# Side-Chain Recognition Between a Minibinder and a MaoC Family Dehydratase

The target is a MaoC family dehydratase from Alphaproteobacteria.

Target sequence: MFAAFRGVGENRIRESVGLAFEDFAPGQIFHHRPGITVYQTDNANEALVTLNQAAVHYDEHYASKTEFGRPLVVSTLTLQRAVGMGWKTFGRRKHIGGFSSIRLTAPVYAGDTLFSQTKILSTADDASDPECGMLDCEATVTRGETTVAVVTYTQALYRRDRGPFEALGY

Starting binder: GFSVDTSYDLSKPPTKEDLERDYEKLVRILNEMIKRWGKMSPEEQREIIEQLGRVVYNIDIIVARLALMQ

Here is the predicted structure of the unmutated complex.
Amino acid sequence: MFAAFRGVGENRIRESVGLAFEDFAPGQIFHHRPGITVYQTDNANEALVTLNQAAVHYDEHYASKTEFGRPLVVSTLTLQRAVGMGWKTFGRRKHIGGFSSIRLTAPVYAGDTLFSQTKILSTADDASDPECGMLDCEATVTRGETTVAVVTYTQALYRRDRGPFEALGY
Amino acid sequence: GFSVDTSYDLSKPPTKEDLERDYEKLVRILNEMIKRWGKMSPEEQREIIEQLGRVVYNIDIIVARLALMQ
Repeated sequence: MFAAFRGVGENRIRESVGLAFEDFAPGQIFHHRPGITVYQTDNANEALVTLNQAAVHYDEHYASKTEFGRPLVVSTLTLQRAVGMGWKTFGRRKHIGGFSSIRLTAPVYAGDTLFSQTKILSTADDASDPECGMLDCEATVTRGETTVAVVTYTQALYRRDRGPFEALGY
Repeated sequence: GFSVDTSYDLSKPPTKEDLERDYEKLVRILNEMIKRWGKMSPEEQREIIEQLGRVVYNIDIIVARLALMQ
């Protein structure tokens, strides 16, 4: 059983940084919490940082006069949320291996609260690093009952007792 | 590099069928850019970043327009 906290001294408790590779099995579905509300400042900053010059994302005056009536959230922000909301589960991630599919299936608007879940599609040894295993993952992002994105990607996670965590006090 | 073609005949509104076709084309382009991103040199990445922004913008517009047609 995975413990979220461990004793490391008298009255000293350390939080765990996530599951080890061995804790994952195909077919598991992790429902990530909390969700996150996208605010217009987040959306505008994403557009400007990425040099996306489309006024429909960051100019509320302009967007109010479009057929949408309000700013559209930039889908790159939605994709960032898809992966980022899993951090508590995948805190022992060494790196993301790559993305194999991205589907954007409904618009996101400022004020929407997004939730994410991750299904483990497969597990395998990491041929390039024996300290890790590879997960093939499917992240699904929703707004209410509506799916807004489905993303498949791979990631390397450290095996139990491997990686820099114990040596660095994590 | 990648070629982005999202032109519409502005004398007529796009049909739902037009939007669905263009969505699939753009998502395919996006997925190819992402698969190749880590294999590109920094200079190649800089050359396609504007195209990436336009692909993302057009996908967002199309997805929102399709939702209005429901």

All structures and binding effects described here are computed predictions, not measurements.

## Trial 1: I34Y/K35D/V56H/I61S

The I34Y/K35D/V56H/I61S substitutions reduce predicted affinity for the target. In the starting binder, Ile34, Val56 and Ile61 rest against the target's Phe99, Thr76 and Phe68, respectively, while Lys35 grazes Phe99. Making these hydrophobic contacts more polar may be costly, but the variant cannot be placed reliably and no single edit can be blamed.

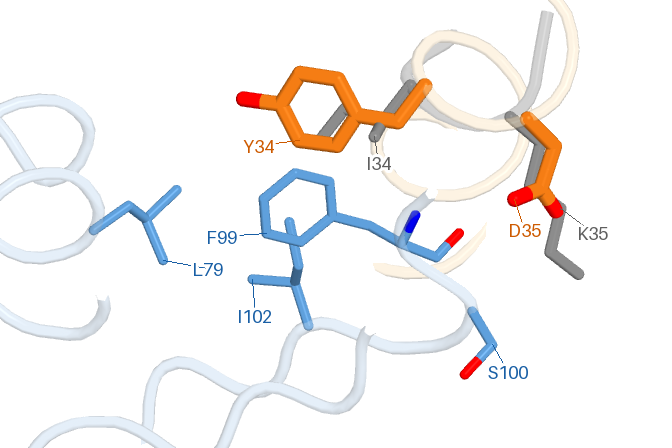
I34Y and K35D, laid onto the earlier pose near target Leu79, Phe99, Ser100 and Ile102, with old side chains gray, new ones orange and target residues blue. Here and below, any dashes link polar atoms that lie close in one sampled model; the discussion ignores those that don't recur across predictions.

## Trial 2: V63K

The V63K variant's modelled grip is looser than before. Val63, on the binder's second helix, lies against Ala106 and Pro107 in a target loop. Lysine leaves the binding arrangement uncertain, plausibly because a long, charged chain suits this nonpolar surface poorly.

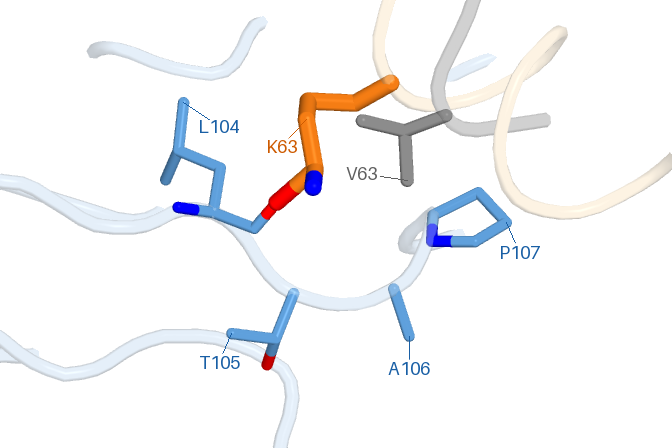
V63K beside target Leu104, Thr105, Ala106 and Pro107.

## Trial 3: L30P/A64G

If the binder is given L30P/A64G, it is expected to bind worse. Its Leu30 skims target Leu104, and its Ala64 nestles among target Phe68, Leu72 and Pro107. No dependable pose emerges. Proline and glycine both tend to destabilize helices, so either edit could undermine the scaffold.

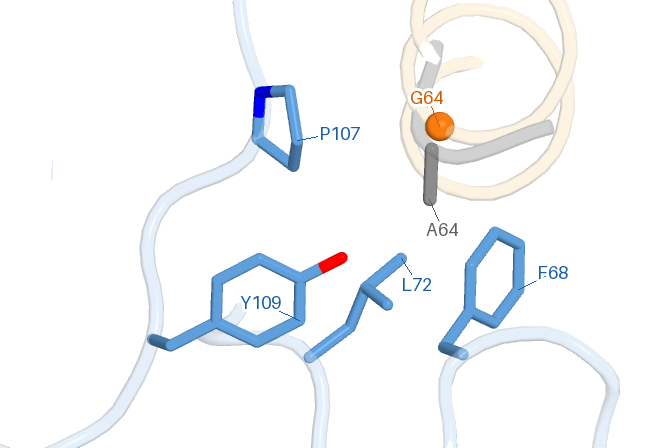
A64G near target Phe68, Leu72, Pro107 and Tyr109.

## Trial 4: Y23H

With Y23H, the complex is predicted to stay about as strong as before. Histidine preserves the hydrogen bond from this first-helix position to the backbone of target Leu104, and binder Val63 gains contact with target Thr105. Tyrosine itself appears dispensable, but the starting sequence remains the best design so far.

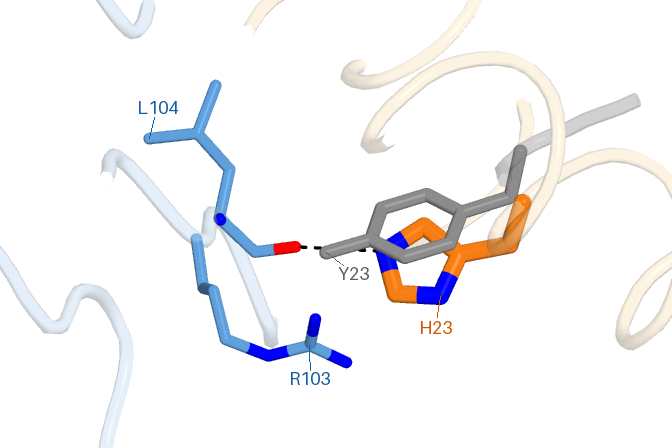
Y23H beside target Arg103 and Leu104.

## Trial 5: D60T/A64V

The D60T/A64V substitutions greatly enhance predicted affinity, and both are carried forward. Binder Asp60 meets target His57, Val74 and Ser75, hydrogen bonding to the serine's backbone and side chain. Threonine keeps the side-chain bond and touches His57 and Leu72. Binder Val64 brings more hydrocarbon to the same target residues as alanine: Phe68, Leu72 and Pro107.

Elsewhere, binder Tyr23 and Leu26 gain target Ile102, and binder Val27 reaches Ser100. Binder Asn31 leaves Ile102, while binder Arg65 loses its salt bridge to target Glu67. The benefit may reflect this wider resettling and cannot be assigned to either edit.

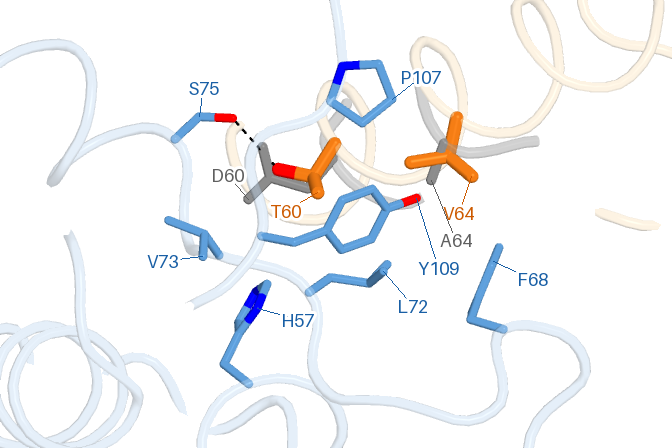
D60T and A64V among target His57, Phe68, Leu72, Val73, Ser75, Pro107 and Tyr109.

## Trial 6: V56Q/V63F

The V56Q/V63F variant's predicted grip is far looser than that of the best design so far. Binder Val56 sits against target Val74, Ser75 and Thr76, and binder Val63 against Leu104, Ala106 and Pro107. Both replacements are larger and may crowd these sites, although the variant's placement is too uncertain to tell.

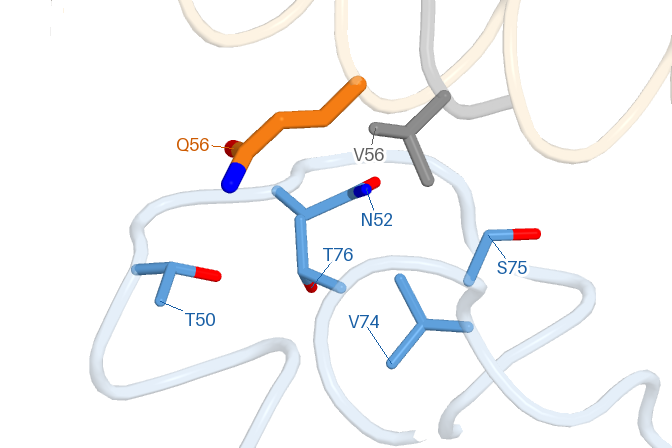
V56Q, laid onto the earlier pose near target Thr50, Asn52, Val74, Ser75 and Thr76.

## Trial 7: Y23Q

Given Y23Q, the binder is expected to bind much better, and the edit is kept. Like tyrosine, glutamine lies along target Ile102 and Arg103 and hydrogen bonds to the Leu104 backbone, though it no longer packs against that leucine. Binder Val27 now reaches target Phe99. A slender, flexible amide may satisfy the strand's backbone while letting the helix settle better than a ring does.

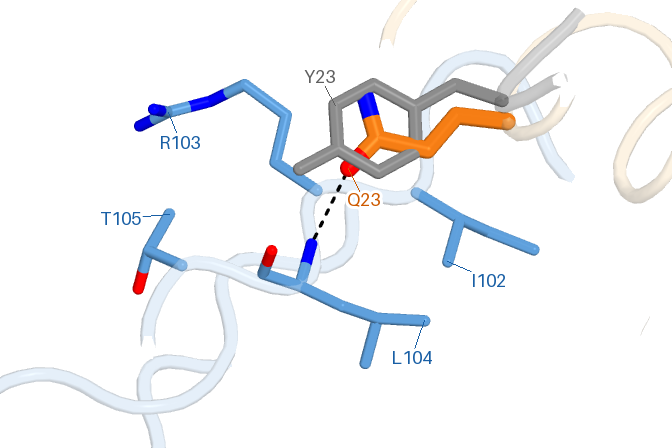
Y23Q beside target Ile102, Arg103, Leu104 and Thr105.

## Trial 8: L19Y/L30I

Owing to L19Y/L30I, the modelled complex weakens sharply. Binder Leu19 only brushes target Leu104, whereas tyrosine contacts Arg103 and Leu104 and bonds to the latter's backbone. Binder Ile30 adds target Leu79 and Ile102 to leucine's Phe99 contact, and binder Glu20 forms a salt bridge with Arg103.

However, binder Gln23 and Thr60 lose their bonds to the backbones of target Leu104 and Ser75, and binder Val27 leaves Phe99. The new contacts seem to displace more valuable ones.

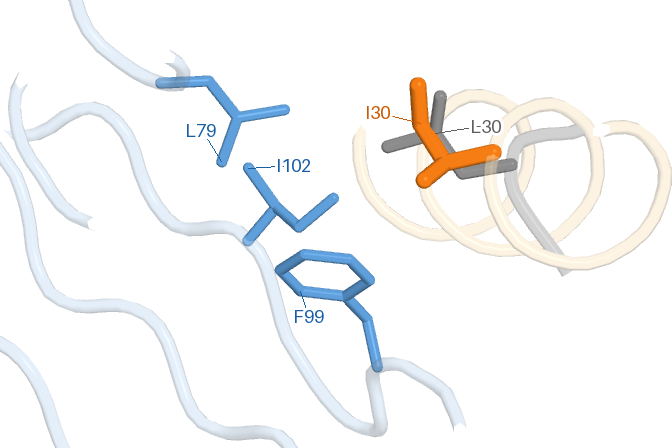
L30I near target Leu79, Phe99 and Ile102.

## Trial 9: I34F

The I34F substitution lowers computed affinity. Phenylalanine retains this binder position's contact with target Phe99 and extends to Ile96. The contacts do not explain the decline, though the ring may fit less comfortably than isoleucine.

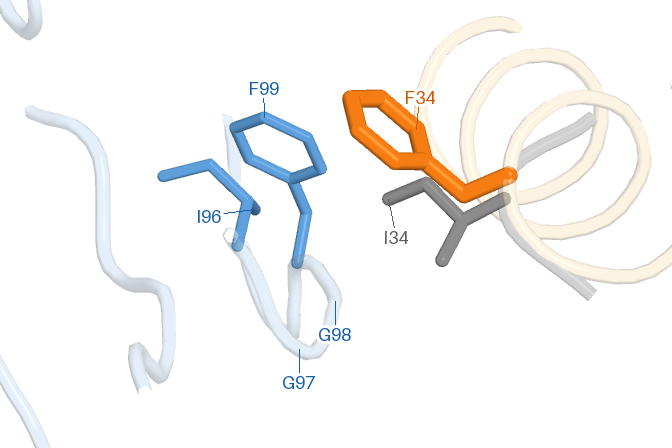
I34F beside target Ile96, Gly97, Gly98 and Phe99.

## Trial 10: I59R

The I59R variant's grip is predicted to be much looser. Binder Ile59 packs against target Leu104. Arginine keeps that contact and bonds to the backbone of target Ile102, while binder Asn31 gains target Gly98. But binder Thr60 loses its bond to the Ser75 side chain, suggesting that the bulkier residue disturbs its neighbor's anchorage.

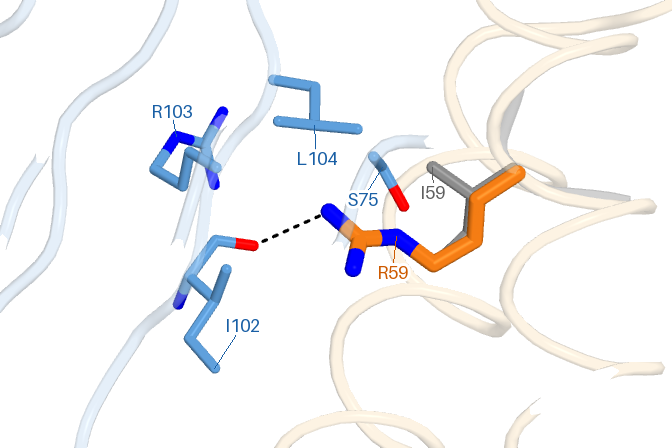
I59R near target Ser75, Ile102, Arg103 and Leu104.

## Trial 11: T60D

If the binder is given T60D, it is predicted to bind better, so the restored aspartate is carried forward. In the best design so far, Thr60 bonds to both the backbone and side chain of target Ser75. Aspartate does likewise, stays against His57, and trades Leu72 for packing with Val74 and Ser75. Its carboxylate may be the stronger hydrogen-bond acceptor, which casts doubt on threonine as the source of the gain in trial 5.

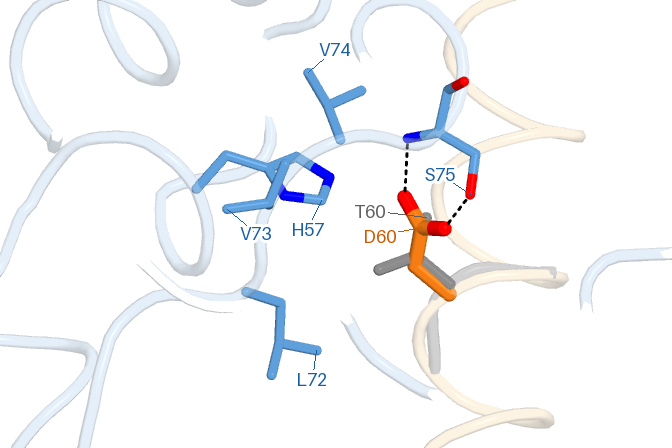
T60D among target His57, Leu72, Val73, Val74 and Ser75.

## Trial 12: Q23H/L26D/V56L/D60L

Owing to Q23H/L26D/V56L/D60L, the predicted complex weakens greatly, and its geometry becomes uncertain. Leucine at binder position 60 cannot reproduce aspartate's bonds to target Ser75, and binder Asp26 puts charge where leucine met target Ile102. The other edits return a ring to position 23 and enlarge the side chain facing target Thr76. Any of these could contribute.

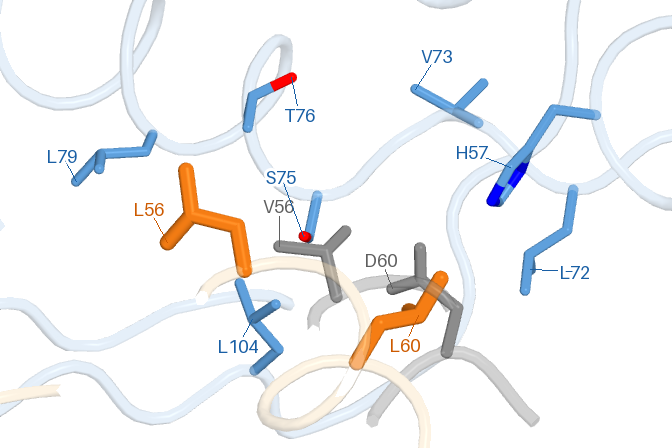
D60L and V56L near target His57, Leu72, Val73, Ser75, Thr76, Leu79 and Leu104.

## Trial 13: G38D

The G38D substitution is essentially neutral for predicted affinity and is not retained. Neither glycine nor aspartate at this first-helix position makes lasting contact with the target, which probably explains the tolerance.

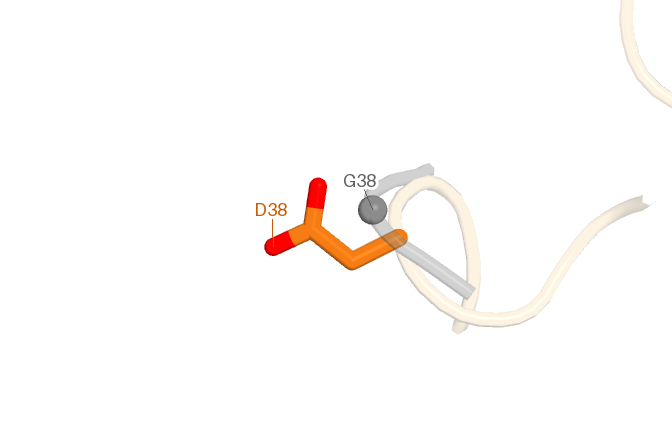
G38D, with no target residue close enough to draw.

## Trial 14: Q23E/I34V/L52F/V63S

The Q23E/I34V/L52F/V63S variant's modelled grip is far looser. Binder Glu23 keeps glutamine's contacts and adds a salt bridge to target Arg103, while binder Phe52 meets target Thr76 as leucine did. However, binder Val34 loses target Phe99, and binder Ser63 leaves Ala106 and Pro107, only grazing Leu104. Binder Val56 and Tyr57 also shed contacts. Lost hydrophobic packing plausibly outweighs the new charge pair.

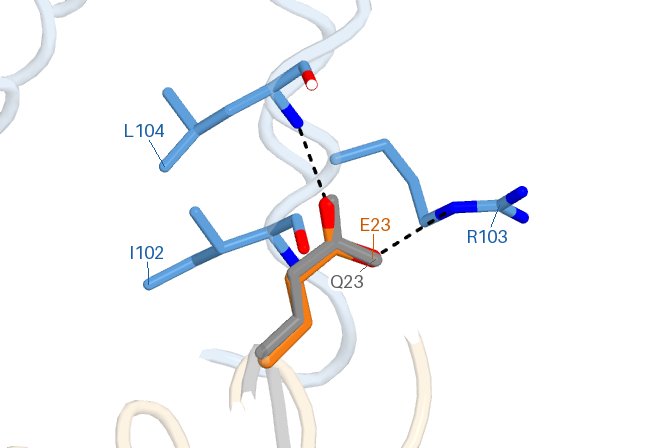
Q23E beside target Ile102, Arg103 and Leu104.

## Trial 15: G53S

Given G53S, the binder is expected to bind about as before, and the edit is set aside. Binder Gly53 makes a backbone hydrogen bond to target Asn52, whereas serine packs against that residue. The exchange appears roughly even.

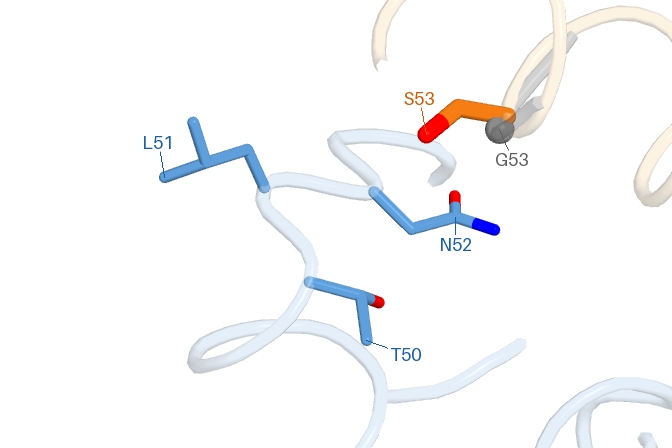
G53S near target Thr50, Leu51 and Asn52.

## Trial 16: S7T

With S7T, the computed complex holds much as before. This binder loop position has no persistent target contact as serine or threonine, so the extra methyl group has little to act on. Serine stays.

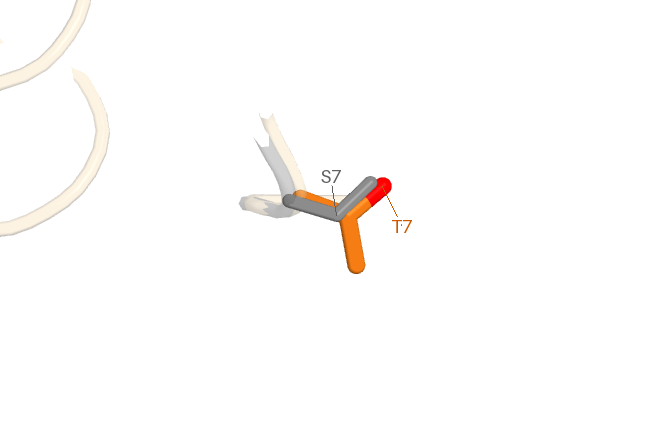
S7T, with no target residue within drawing range.

## Trial 17: L10F/G53S/I61V/V64A

The L10F/G53S/I61V/V64A substitutions enhance predicted affinity and are all carried forward. Binder position 10 remains clear of the target, and Ser53 gives up glycine's hydrogen bond to skim target Thr50, Leu51 and Asn52. Binder Val61 touches target Phe68 more lightly than isoleucine did, while Ala64 keeps Phe68 and Leu72 but loses Pro107. Binder Arg65 gains target Glu67.

Smaller side chains may let the helix sit better against this loop, but the contacts offer no clear explanation. Only G53S has been tried alone, with little effect.

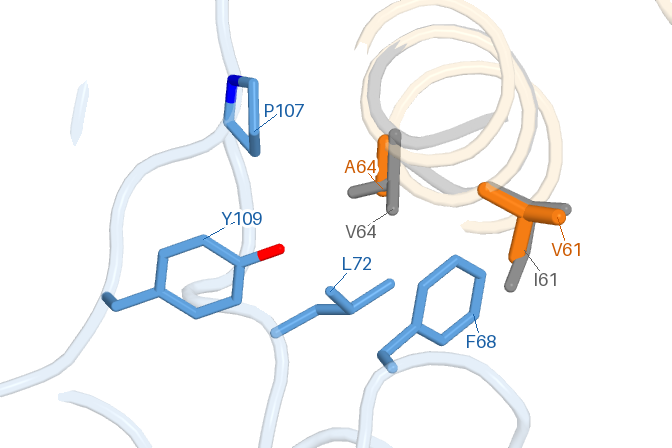
V64A and I61V near target Phe68, Leu72, Pro107 and Tyr109.

## Trial 18: L26Y/D60T

The L26Y/D60T variant's predicted grip is much looser, and no trustworthy pose is found. Binder Leu26 lies against target Ile102, where tyrosine may be too bulky. Threonine at binder position 60 has already compared unfavorably with aspartate beside target Ser75, so both edits may contribute.

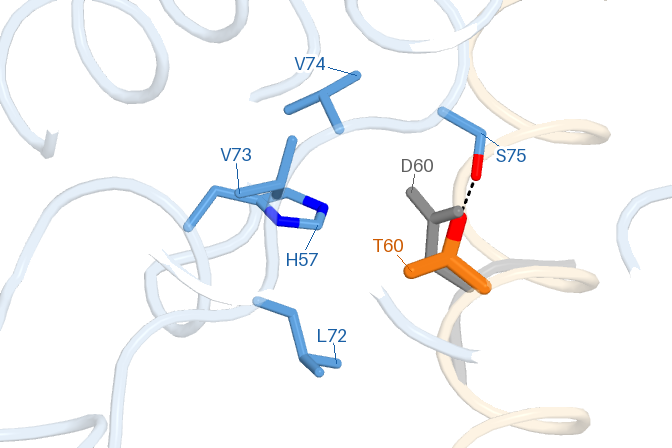
D60T among target His57, Leu72, Val73, Val74 and Ser75.

## Trial 19: I59F

If the binder is given I59F, it is expected to bind far worse. Phenylalanine still meets target Leu104, and binder Leu68 gains target Glu67. However, binder Gln23 loses its bond to the Leu104 backbone, and binder Val27 leaves target Phe99. As with arginine here, extra bulk seems to preserve the local contact while disrupting others.

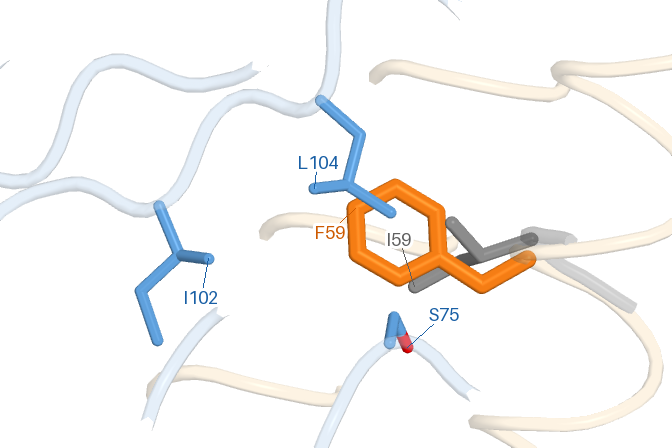
I59F near target Ser75, Ile102 and Leu104.

## What the target wants from a binder

The best design overall comes from trial 17. It differs from the start by L10F/Y23Q/G53S/I61V and is predicted to bind far better, with a confidently modelled interface.

Final binder: GFSVDTSYDFSKPPTKEDLERDQEKLVRILNEMIKRWGKMSPEEQREIIEQLSRVVYNIDVIVARLALMQ

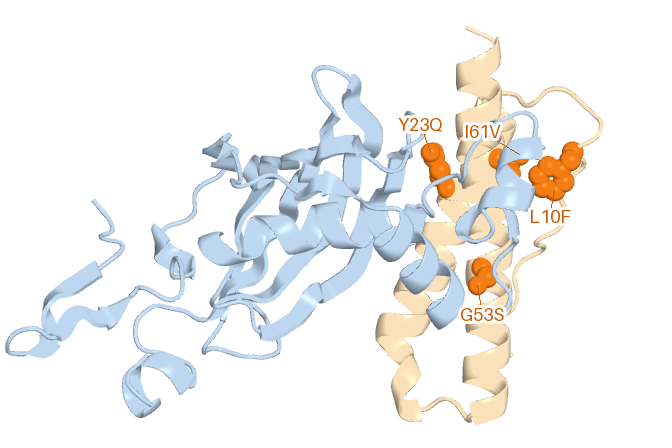
The final complex, with the target pale blue, the binder pale orange and side chains that differ from the start as orange spheres.

The predictions favor polar anchors on both binder helices. At position 23, glutamine outperforms tyrosine, which histidine merely matches, in bonding to the backbone of target Leu104. At position 60, aspartate is preferred to threonine for engaging target Ser75.

Around these anchors, the models favor aliphatic side chains of moderate size. Binder Leu26, Val27, Leu30 and Ile34 cover the target strand from Phe99 to Ile102, where binder Asn31 also bonds to the Phe99 backbone. Binder Val56 meets target Thr76, Ile59 meets Leu104, and Val63 spans Leu104, Ala106 and Pro107. Alanine and valine both appear in improved designs at position 64, facing target Phe68 and Leu72, and nearby binder Arg65 pairs with target Glu67.

The predictions argue against phenylalanine at binder position 34, arginine or phenylalanine at 59, and lysine at 63. Grouped edits also suggest avoiding helix-breaking residues and polar replacements at hydrophobic contacts. New contacts or salt bridges do not appear to pay when they cost the existing anchors or packing.